Q: Which surface of the target does the binder cover? The target is the small subunit of acetolactate synthase from a Candidatus Saccharibacteria bacterium, possibly just one domain, and the binder is a nanobody, numbered sequentially along its chain.

Target: MKREGDHTYTLTLHVWNRPGVLVRCAQVFNRRSHNIESLHVTASGDEDISIMTITAFGKPAKMHQIVMQLQKIIDVKSVAEHQEA

Starting nanobody: DVQLVESGGGLVQPGGSLRLSCAASGRISSDDLMGWFRQAPGKEREFVVAIMWGGLIIDAVSLEGRFTISRDNAKNTVYLQINSLRPEDTAVYYCASVDLGLHNSFDVNTHYDYWGQGTLVTVSS

A model of the two together, with the target as the first chain:
Amino acid sequence: MKREGDHTYTLTLHVWNRPGVLVRCAQVFNRRSHNIESLHVTASGDEDISIMTITAFGKPAKMHQIVMQLQKIIDVKSVAEHQEA
Amino acid sequence: DVQLVESGGGLVQPGGSLRLSCAASGRISSDDLMGWFRQAPGKEREFVVAIMWGGLIIDAVSLEGRFTISRDNAKNTVYLQINSLRPEDTAVYYCASVDLGLHNSFDVNTHYDYWGQGTLVTVSS
């Protein structure tokens, strides 16, 4: 649910293609009680790497904290954050 | 395997409300994502909303806040509250589940492993 002062964010993650990485990323949002708008994980052209796309609403400071937590997950290689209008 | 049984469908008048239930049984994981879909006559099945047993909600924002998902972990049941019902909400509503811990590719709109038989909601015209 989008609230006043919220922005739409698209997070693009490159992750090792291993079971459980999807759940661990989703749990970062869950532990902070932060709903997700969409979730998609697909192949990248490298068999070992998947691309995960998560969209969510939130305030900049909270989204930055989520990005920092995602970056600490062992199987997460990178996180790119994009704030939409 | 997981078995899903929907209930709570019926005939309602426009502007009314209805609560659907989806009881899950079998091999249930805390990593399961439970989703609601609907299929109107002659239309493709569409995603409504989903919830993990831990409480994370994935919500396809286009539904104007009229659809609310909740869960009762003790009963392994998720609920879909539908408010301000309109004739276009007439559809068979399906519960679906997927164990996210078992997958390394996923699209919340399409990739569910287990499906219920559906419960019909009819909103009178």

A: It covers a helix and a neighbouring strand of the target, roughly Leu22 to Asn30 and Ile36 to Val41. The binder's CDR2 and CDR3 loops form backbone hydrogen bonds with the strand and reach side chains toward the helix. All structures and binding effects here are computed, not measured. Each variant is compared with the template, meaning the best design so far.

Q: What does mutating the binder's His103 to Ile, in CDR3, do?

A: Predicted affinity rises, and this variant becomes the template. The histidine only grazes the target's Leu22 and the isoleucine makes no consistent contact, so the contacts leave the gain unexplained.

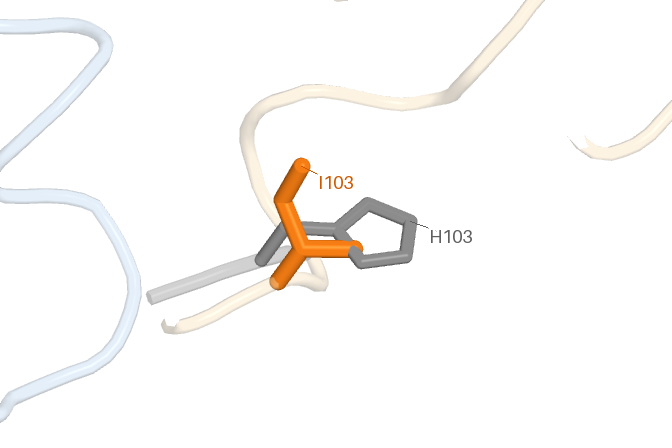
His103 to Ile, with no target residue near enough to draw, in close-up colours of gray for the old side chain, orange for the new and blue for the target. Throughout, dashed lines are the polar contacts of just the one model drawn; the discussion ignores those that don't recur across predictions.

Q: And Leu56 to Ala, in CDR2?

A: That is expected to reduce affinity. The leucine nestles among the target's Ala26, Phe29, Asn30 and Ile36, with a backbone hydrogen bond to Asn30. The variant has no reliable pose, but a lone methyl group probably leaves this largely hydrophobic site underfilled.

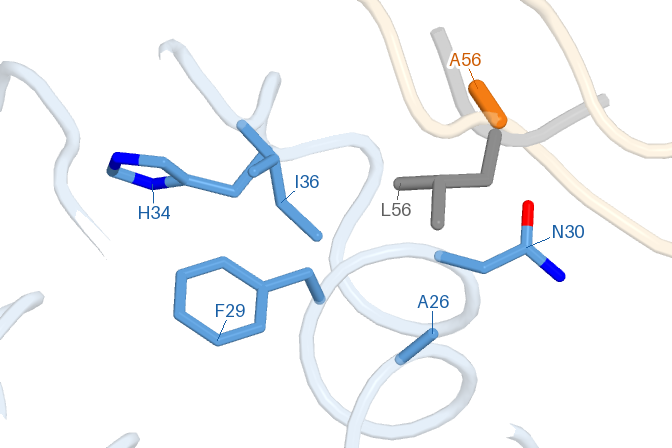
Leu56 to Ala beside the target's Ala26, Phe29, Asn30 and Ile36.

Q: What about Asp31 to Asn, in CDR1, together with Leu56 to Val?

A: Predicted affinity falls. Asp31 rests against the target's Val23, which asparagine merely brushes. The shorter valine loses the target's Phe29 and the hydrogen bond to Asn30, while the binder's Met52 picks up the target's Ala26. Either mutation could be responsible.

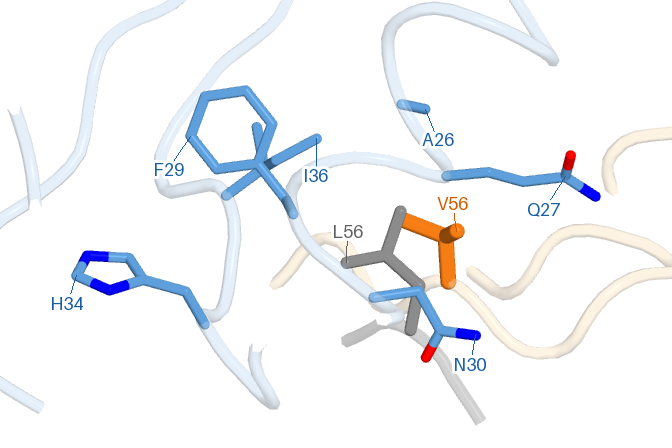
Leu56 to Val with the target's Ala26, Phe29, Asn30 and Ile36.

Q: How does Asp59 to Gly, in CDR2, fare?

A: It is expected to enhance affinity, and Gly59 joins the template. Both residues pair with the target's Ile36 through the backbone, and the binder's Ile58 actually loses contact with the target's Leu39. Removing a negative charge near the target's Glu37 may be what helps.

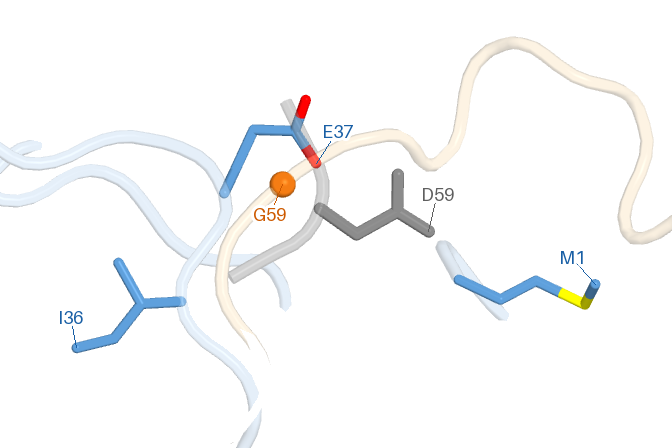
Asp59 to Gly near the target's Met1, Ile36 and Glu37.

Q: And Leu100 to Val, in CDR3?

A: Predicted affinity falls sharply. Leucine lies against the target's Leu22. Valine touches both Leu22 and Val23, though the binder's Ile57 loses the target's Asn35. These small shifts hardly explain the drop; perhaps valine's shorter, branched shape suits the loop poorly.

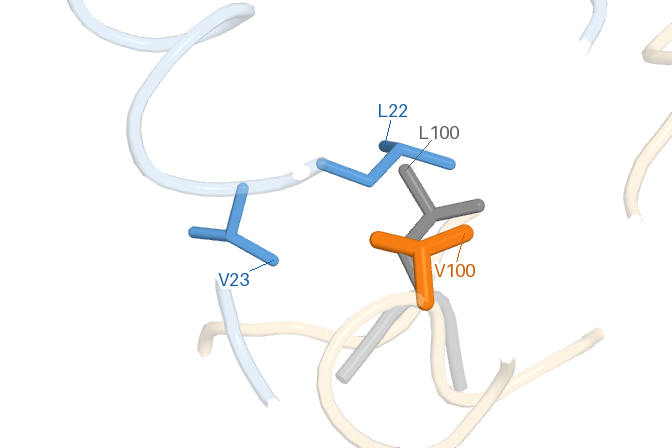
Leu100 to Val beside the target's Leu22 and Val23.

Q: What happens with Ile57 to Ser, in CDR2, plus Phe106 to Tyr, in CDR3?

A: The pair is expected to reduce affinity greatly. Serine trades isoleucine's packing against the target's Asn35 for hydrogen bonds to it. Phe106 sits against the target's Leu22 and Leu39, whereas tyrosine leaves Leu22 for Val41. The binder's Ser105 and Val108 also lose hydrogen bonds to the strand's backbone. A hydroxyl may be unwelcome among those leucines, but neither mutation is tested alone.

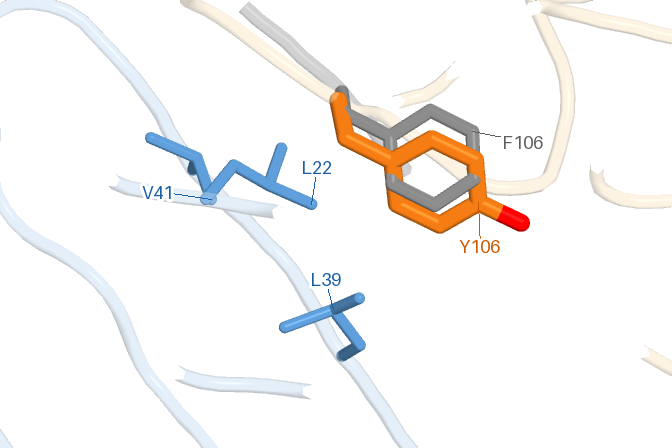
Phe106 to Tyr with the target's Leu22, Leu39 and Val41.

Q: And Phe106 to Leu?

A: Here predicted affinity falls. Leucine keeps the contact with the target's Leu22 and the backbone pairing with Val41, but loses Leu39. Phenylalanine's nonpolar ring seems to bridge helix and strand in a way that neither replacement matches.

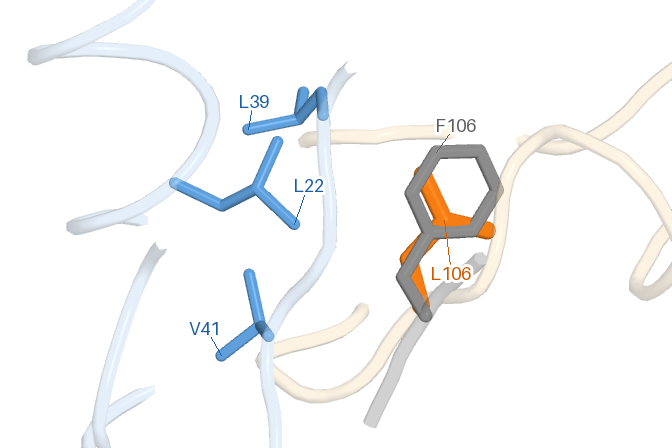
Phe106 to Leu with the target's Leu22, Leu39 and Val41.

Q: What does Leu56 to Ile do?

A: A large fall in affinity is predicted. Isoleucine still touches the target's Phe29 and Asn30, but shifts toward Ser33, giving up Ala26, Ile36 and the hydrogen bond to Asn30. New backbone hydrogen bonds from the binder's Ile57 and Gly59 do not make up for it. Since the two side chains are isomers, shape apparently matters as well as size.

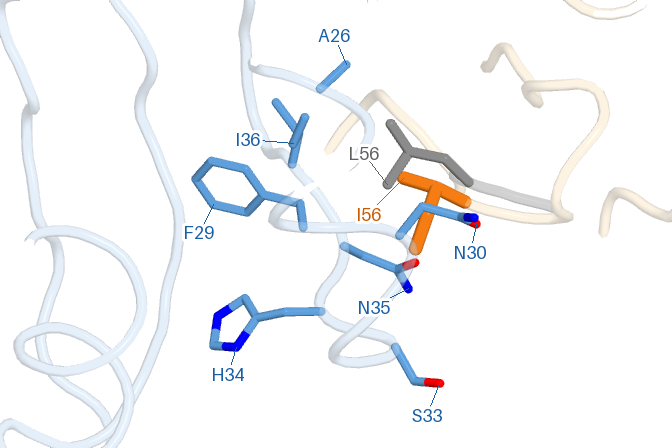
Leu56 to Ile among the target's Ala26, Phe29, Asn30, Ser33 and Ile36.

Q: And Leu56 to Tyr?

A: Predicted affinity falls steeply. No trustworthy pose emerges, so there are no new contacts to compare. The long, polar-tipped ring may simply not fit where leucine does.

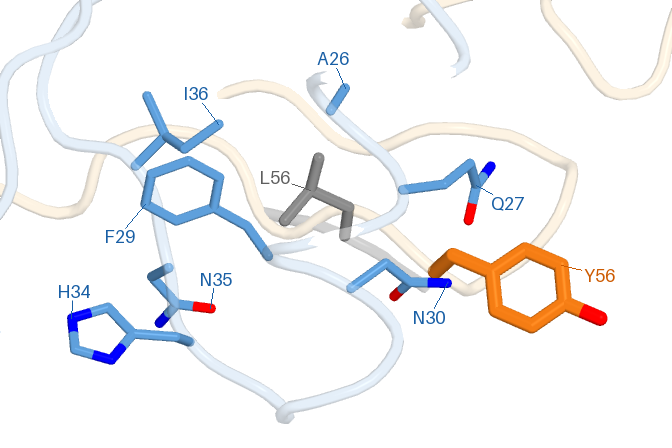
Leu56 to Tyr, overlaid on the earlier design's pose, near the target's Ala26, Phe29, Asn30 and Ile36.

Q: How does Leu56 to Ala behave now that the template has Gly59?

A: It is expected to reduce affinity. This time there is a pose: alanine holds on to the target's Asn30 but loses Ala26, Phe29 and Ile36. The binder's Met52 and Gly55 gain contacts with the helix, while its Val108 loses the backbone pairing with the target's Leu39.

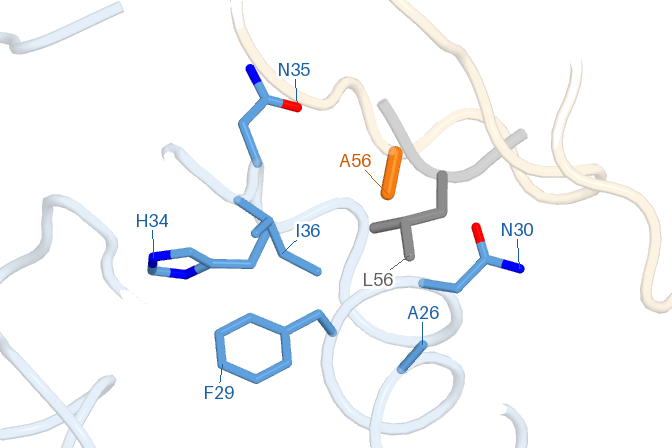
Leu56 to Ala beside the target's Ala26, Phe29, Asn30 and Ile36.

Q: What about Trp53 to Arg, in CDR2, with Ser105 to Ile, in CDR3?

A: Predicted affinity rises, and both mutations enter the template. Neither residue at 53 makes lasting contact with the target. Position 105 exchanges serine's hydrogen bond to the backbone of the target's Val41 for packing against Thr42. The binder's Leu56 and Ile57 also gain contacts with the target's Asn35, and its Asn104 with Arg18. Isoleucine covering the threonine's methyl group is a plausible benefit, but the credit cannot be divided.

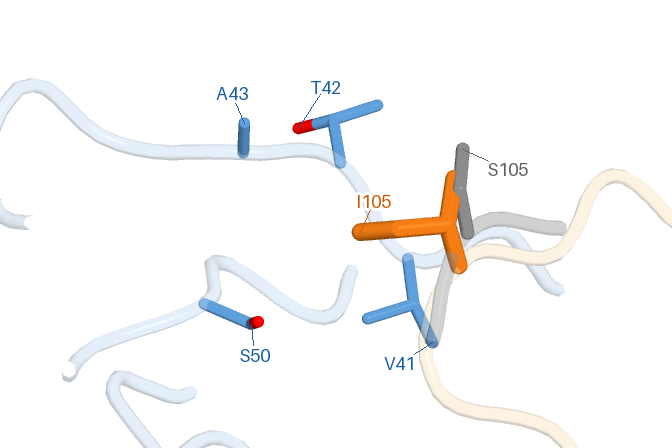
Ser105 to Ile near the target's Val41, Thr42, Ala43 and Ser50.

Q: And Leu56 to Ala combined with Asp107 to Asn, in CDR3?

A: Together they are expected to reduce affinity. Asparagine lies against the target's His40 just as aspartate does, while alanine retains only Asn30 of leucine's partners. The binder's Val61 and Asn104 also lose the target's Met1 and Arg18, respectively.

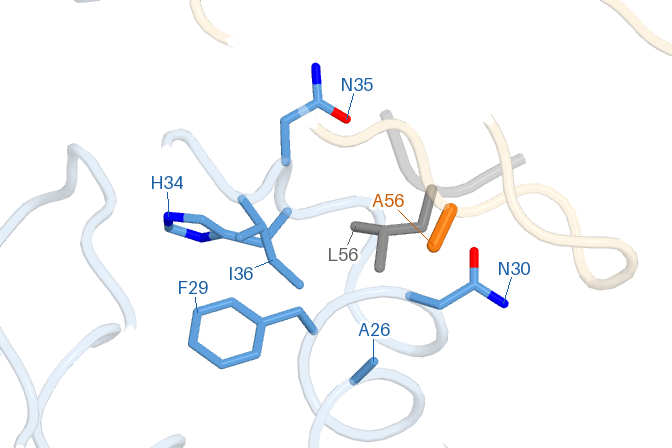
Leu56 to Ala with the target's Ala26, Phe29, Asn30, Asn35 and Ile36.

Q: What does Leu56 to Ala do alone on this template?

A: Predicted affinity falls, so this mutation is enough to cause a loss without Asn107. Alanine again keeps only the target's Asn30. The binder's Met52 reaches the target's Ala26, but apparently cannot stand in for the leucine.

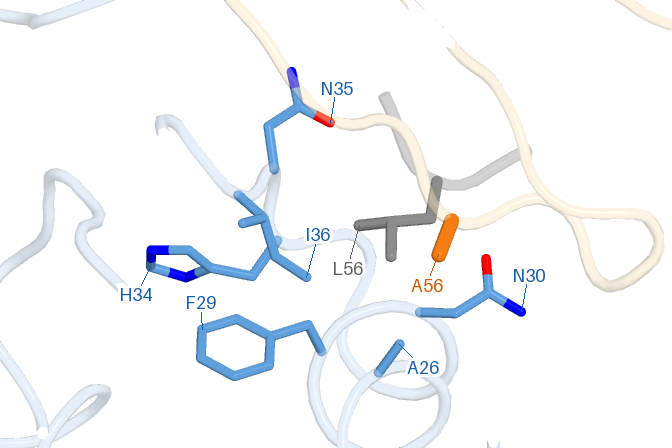
Leu56 to Ala near the target's Ala26, Phe29, Asn30, Asn35 and Ile36.

Q: And Gly59 to Trp?

A: That is expected to reduce affinity severely, and the variant's placement is uncertain. Glycine pairs with the target's Ile36 through its backbone, and a bulky ring may crowd that close approach. Limited room would also fit glycine's advantage over aspartate.

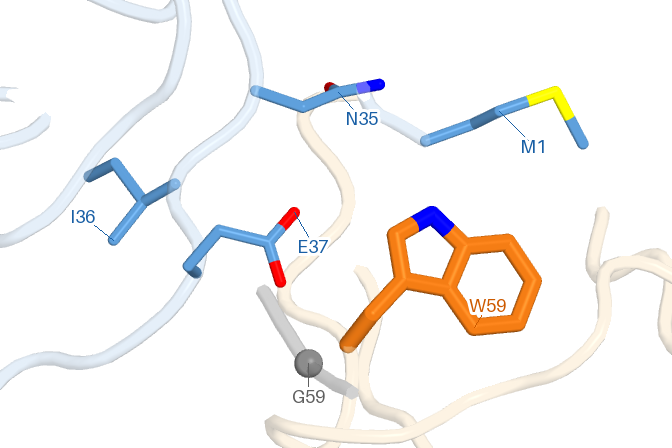
Gly59 to Trp, overlaid on the earlier design's pose, near the target's Met1, Asn35, Ile36 and Glu37.

Q: How about Ile58 to Val, in CDR2?

A: Predicted affinity is essentially unchanged, and the template keeps Ile58. Both side chains lean against the target's Ile36, so isoleucine's extra carbon seems to add little.

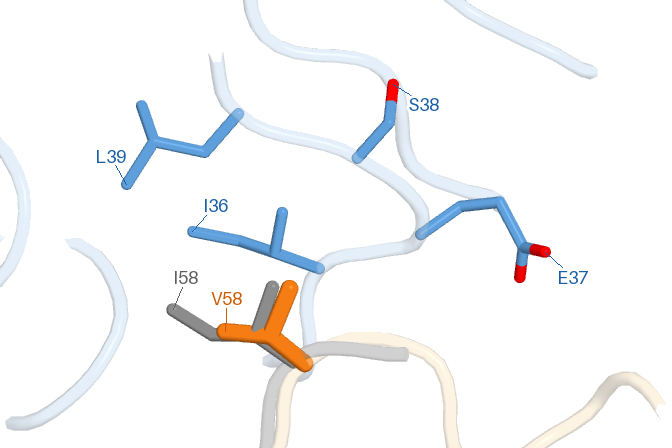
Ile58 to Val beside the target's Ile36, Glu37, Ser38 and Leu39.

Q: And Leu56 to Ala with Ile105 to Val?

A: Predicted affinity falls a long way. Alanine touches only the target's Ala26 and Asn30, without the hydrogen bond. Valine loses the target's Thr42 and just skims Val41, and the binder's Asn104 stops packing against Asn17 and Arg18. The loss exceeds that of Ala56 alone, suggesting that isoleucine's reach at 105 matters.

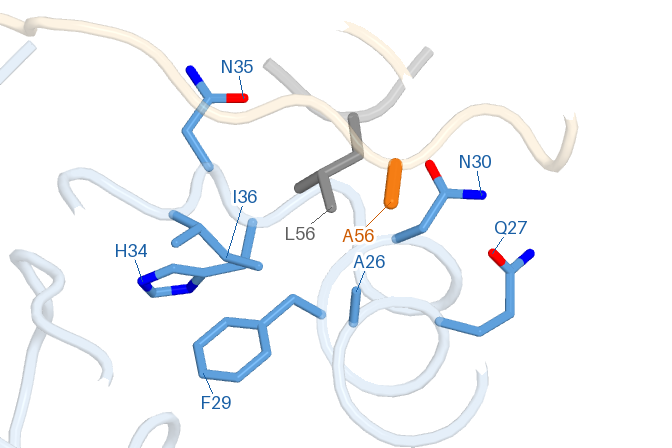
Leu56 to Ala among the target's Ala26, Phe29, Asn30 and Ile36.

Q: What does Asp31 to Met do?

A: It is expected to reduce affinity. Methionine loses aspartate's contact with the target's Val23. CDR3 changes too: Ile103 gains the target's Val41, but Asn104 and Ile105 lose their packing against Asn17, Arg18 and Thr42. A hydrophobic neighbour, it seems, does not guarantee that a hydrophobic replacement will help.

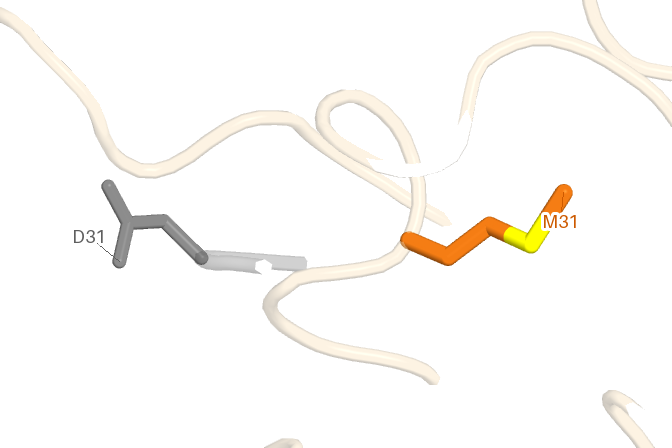
Asp31 to Met, with the old binder overlaid on the new pose and no target residue near enough to draw.

Q: Which design is best overall?

A: The one carrying Trp53 to Arg, Asp59 to Gly, His103 to Ile and Ser105 to Ile. Its predicted affinity is far above the starting design's, though the modelled interface is only moderately certain.

Final nanobody: DVQLVESGGGLVQPGGSLRLSCAASGRISSDDLMGWFRQAPGKEREFVVAIMRGGLIIGAVSLEGRFTISRDNAKNTVYLQINSLRPEDTAVYYCASVDLGLINIFDVNTHYDYWGQGTLVTVSS

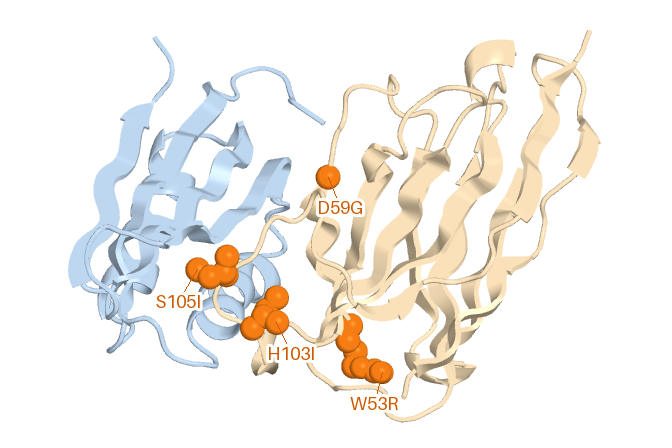
The whole final complex, with the target pale blue, the binder pale orange and side chains that differ from the start as orange spheres.

Q: What does this target want from a binder?

A: The predictions favor backbone pairing along its strand, with the binder's positions 57 and 59 meeting the target's Ile36, 106 meeting Val41 and 108 meeting Leu39. Around that, they favor closely fitted hydrophobic side chains: Leu56 among the target's Ala26, Phe29, Asn30 and Ile36, Phe106 across Leu22 and Leu39, Leu100 against Leu22, and probably Ile105 against Thr42. Glycine is preferred at 59, and isoleucine over histidine at 103, which touches Leu22 in the final model. Position 58 accepts isoleucine or valine, while the value of Arg53 alone is unknown.

They weigh against smaller, beta-branched or aromatic replacements for Leu56, bulk at 59, valine at 100, leucine at 106, methionine at 31, and Ser57 combined with Tyr106. Hydrophobicity alone is not enough here, since even swapping leucine for a close relative can cost much predicted affinity.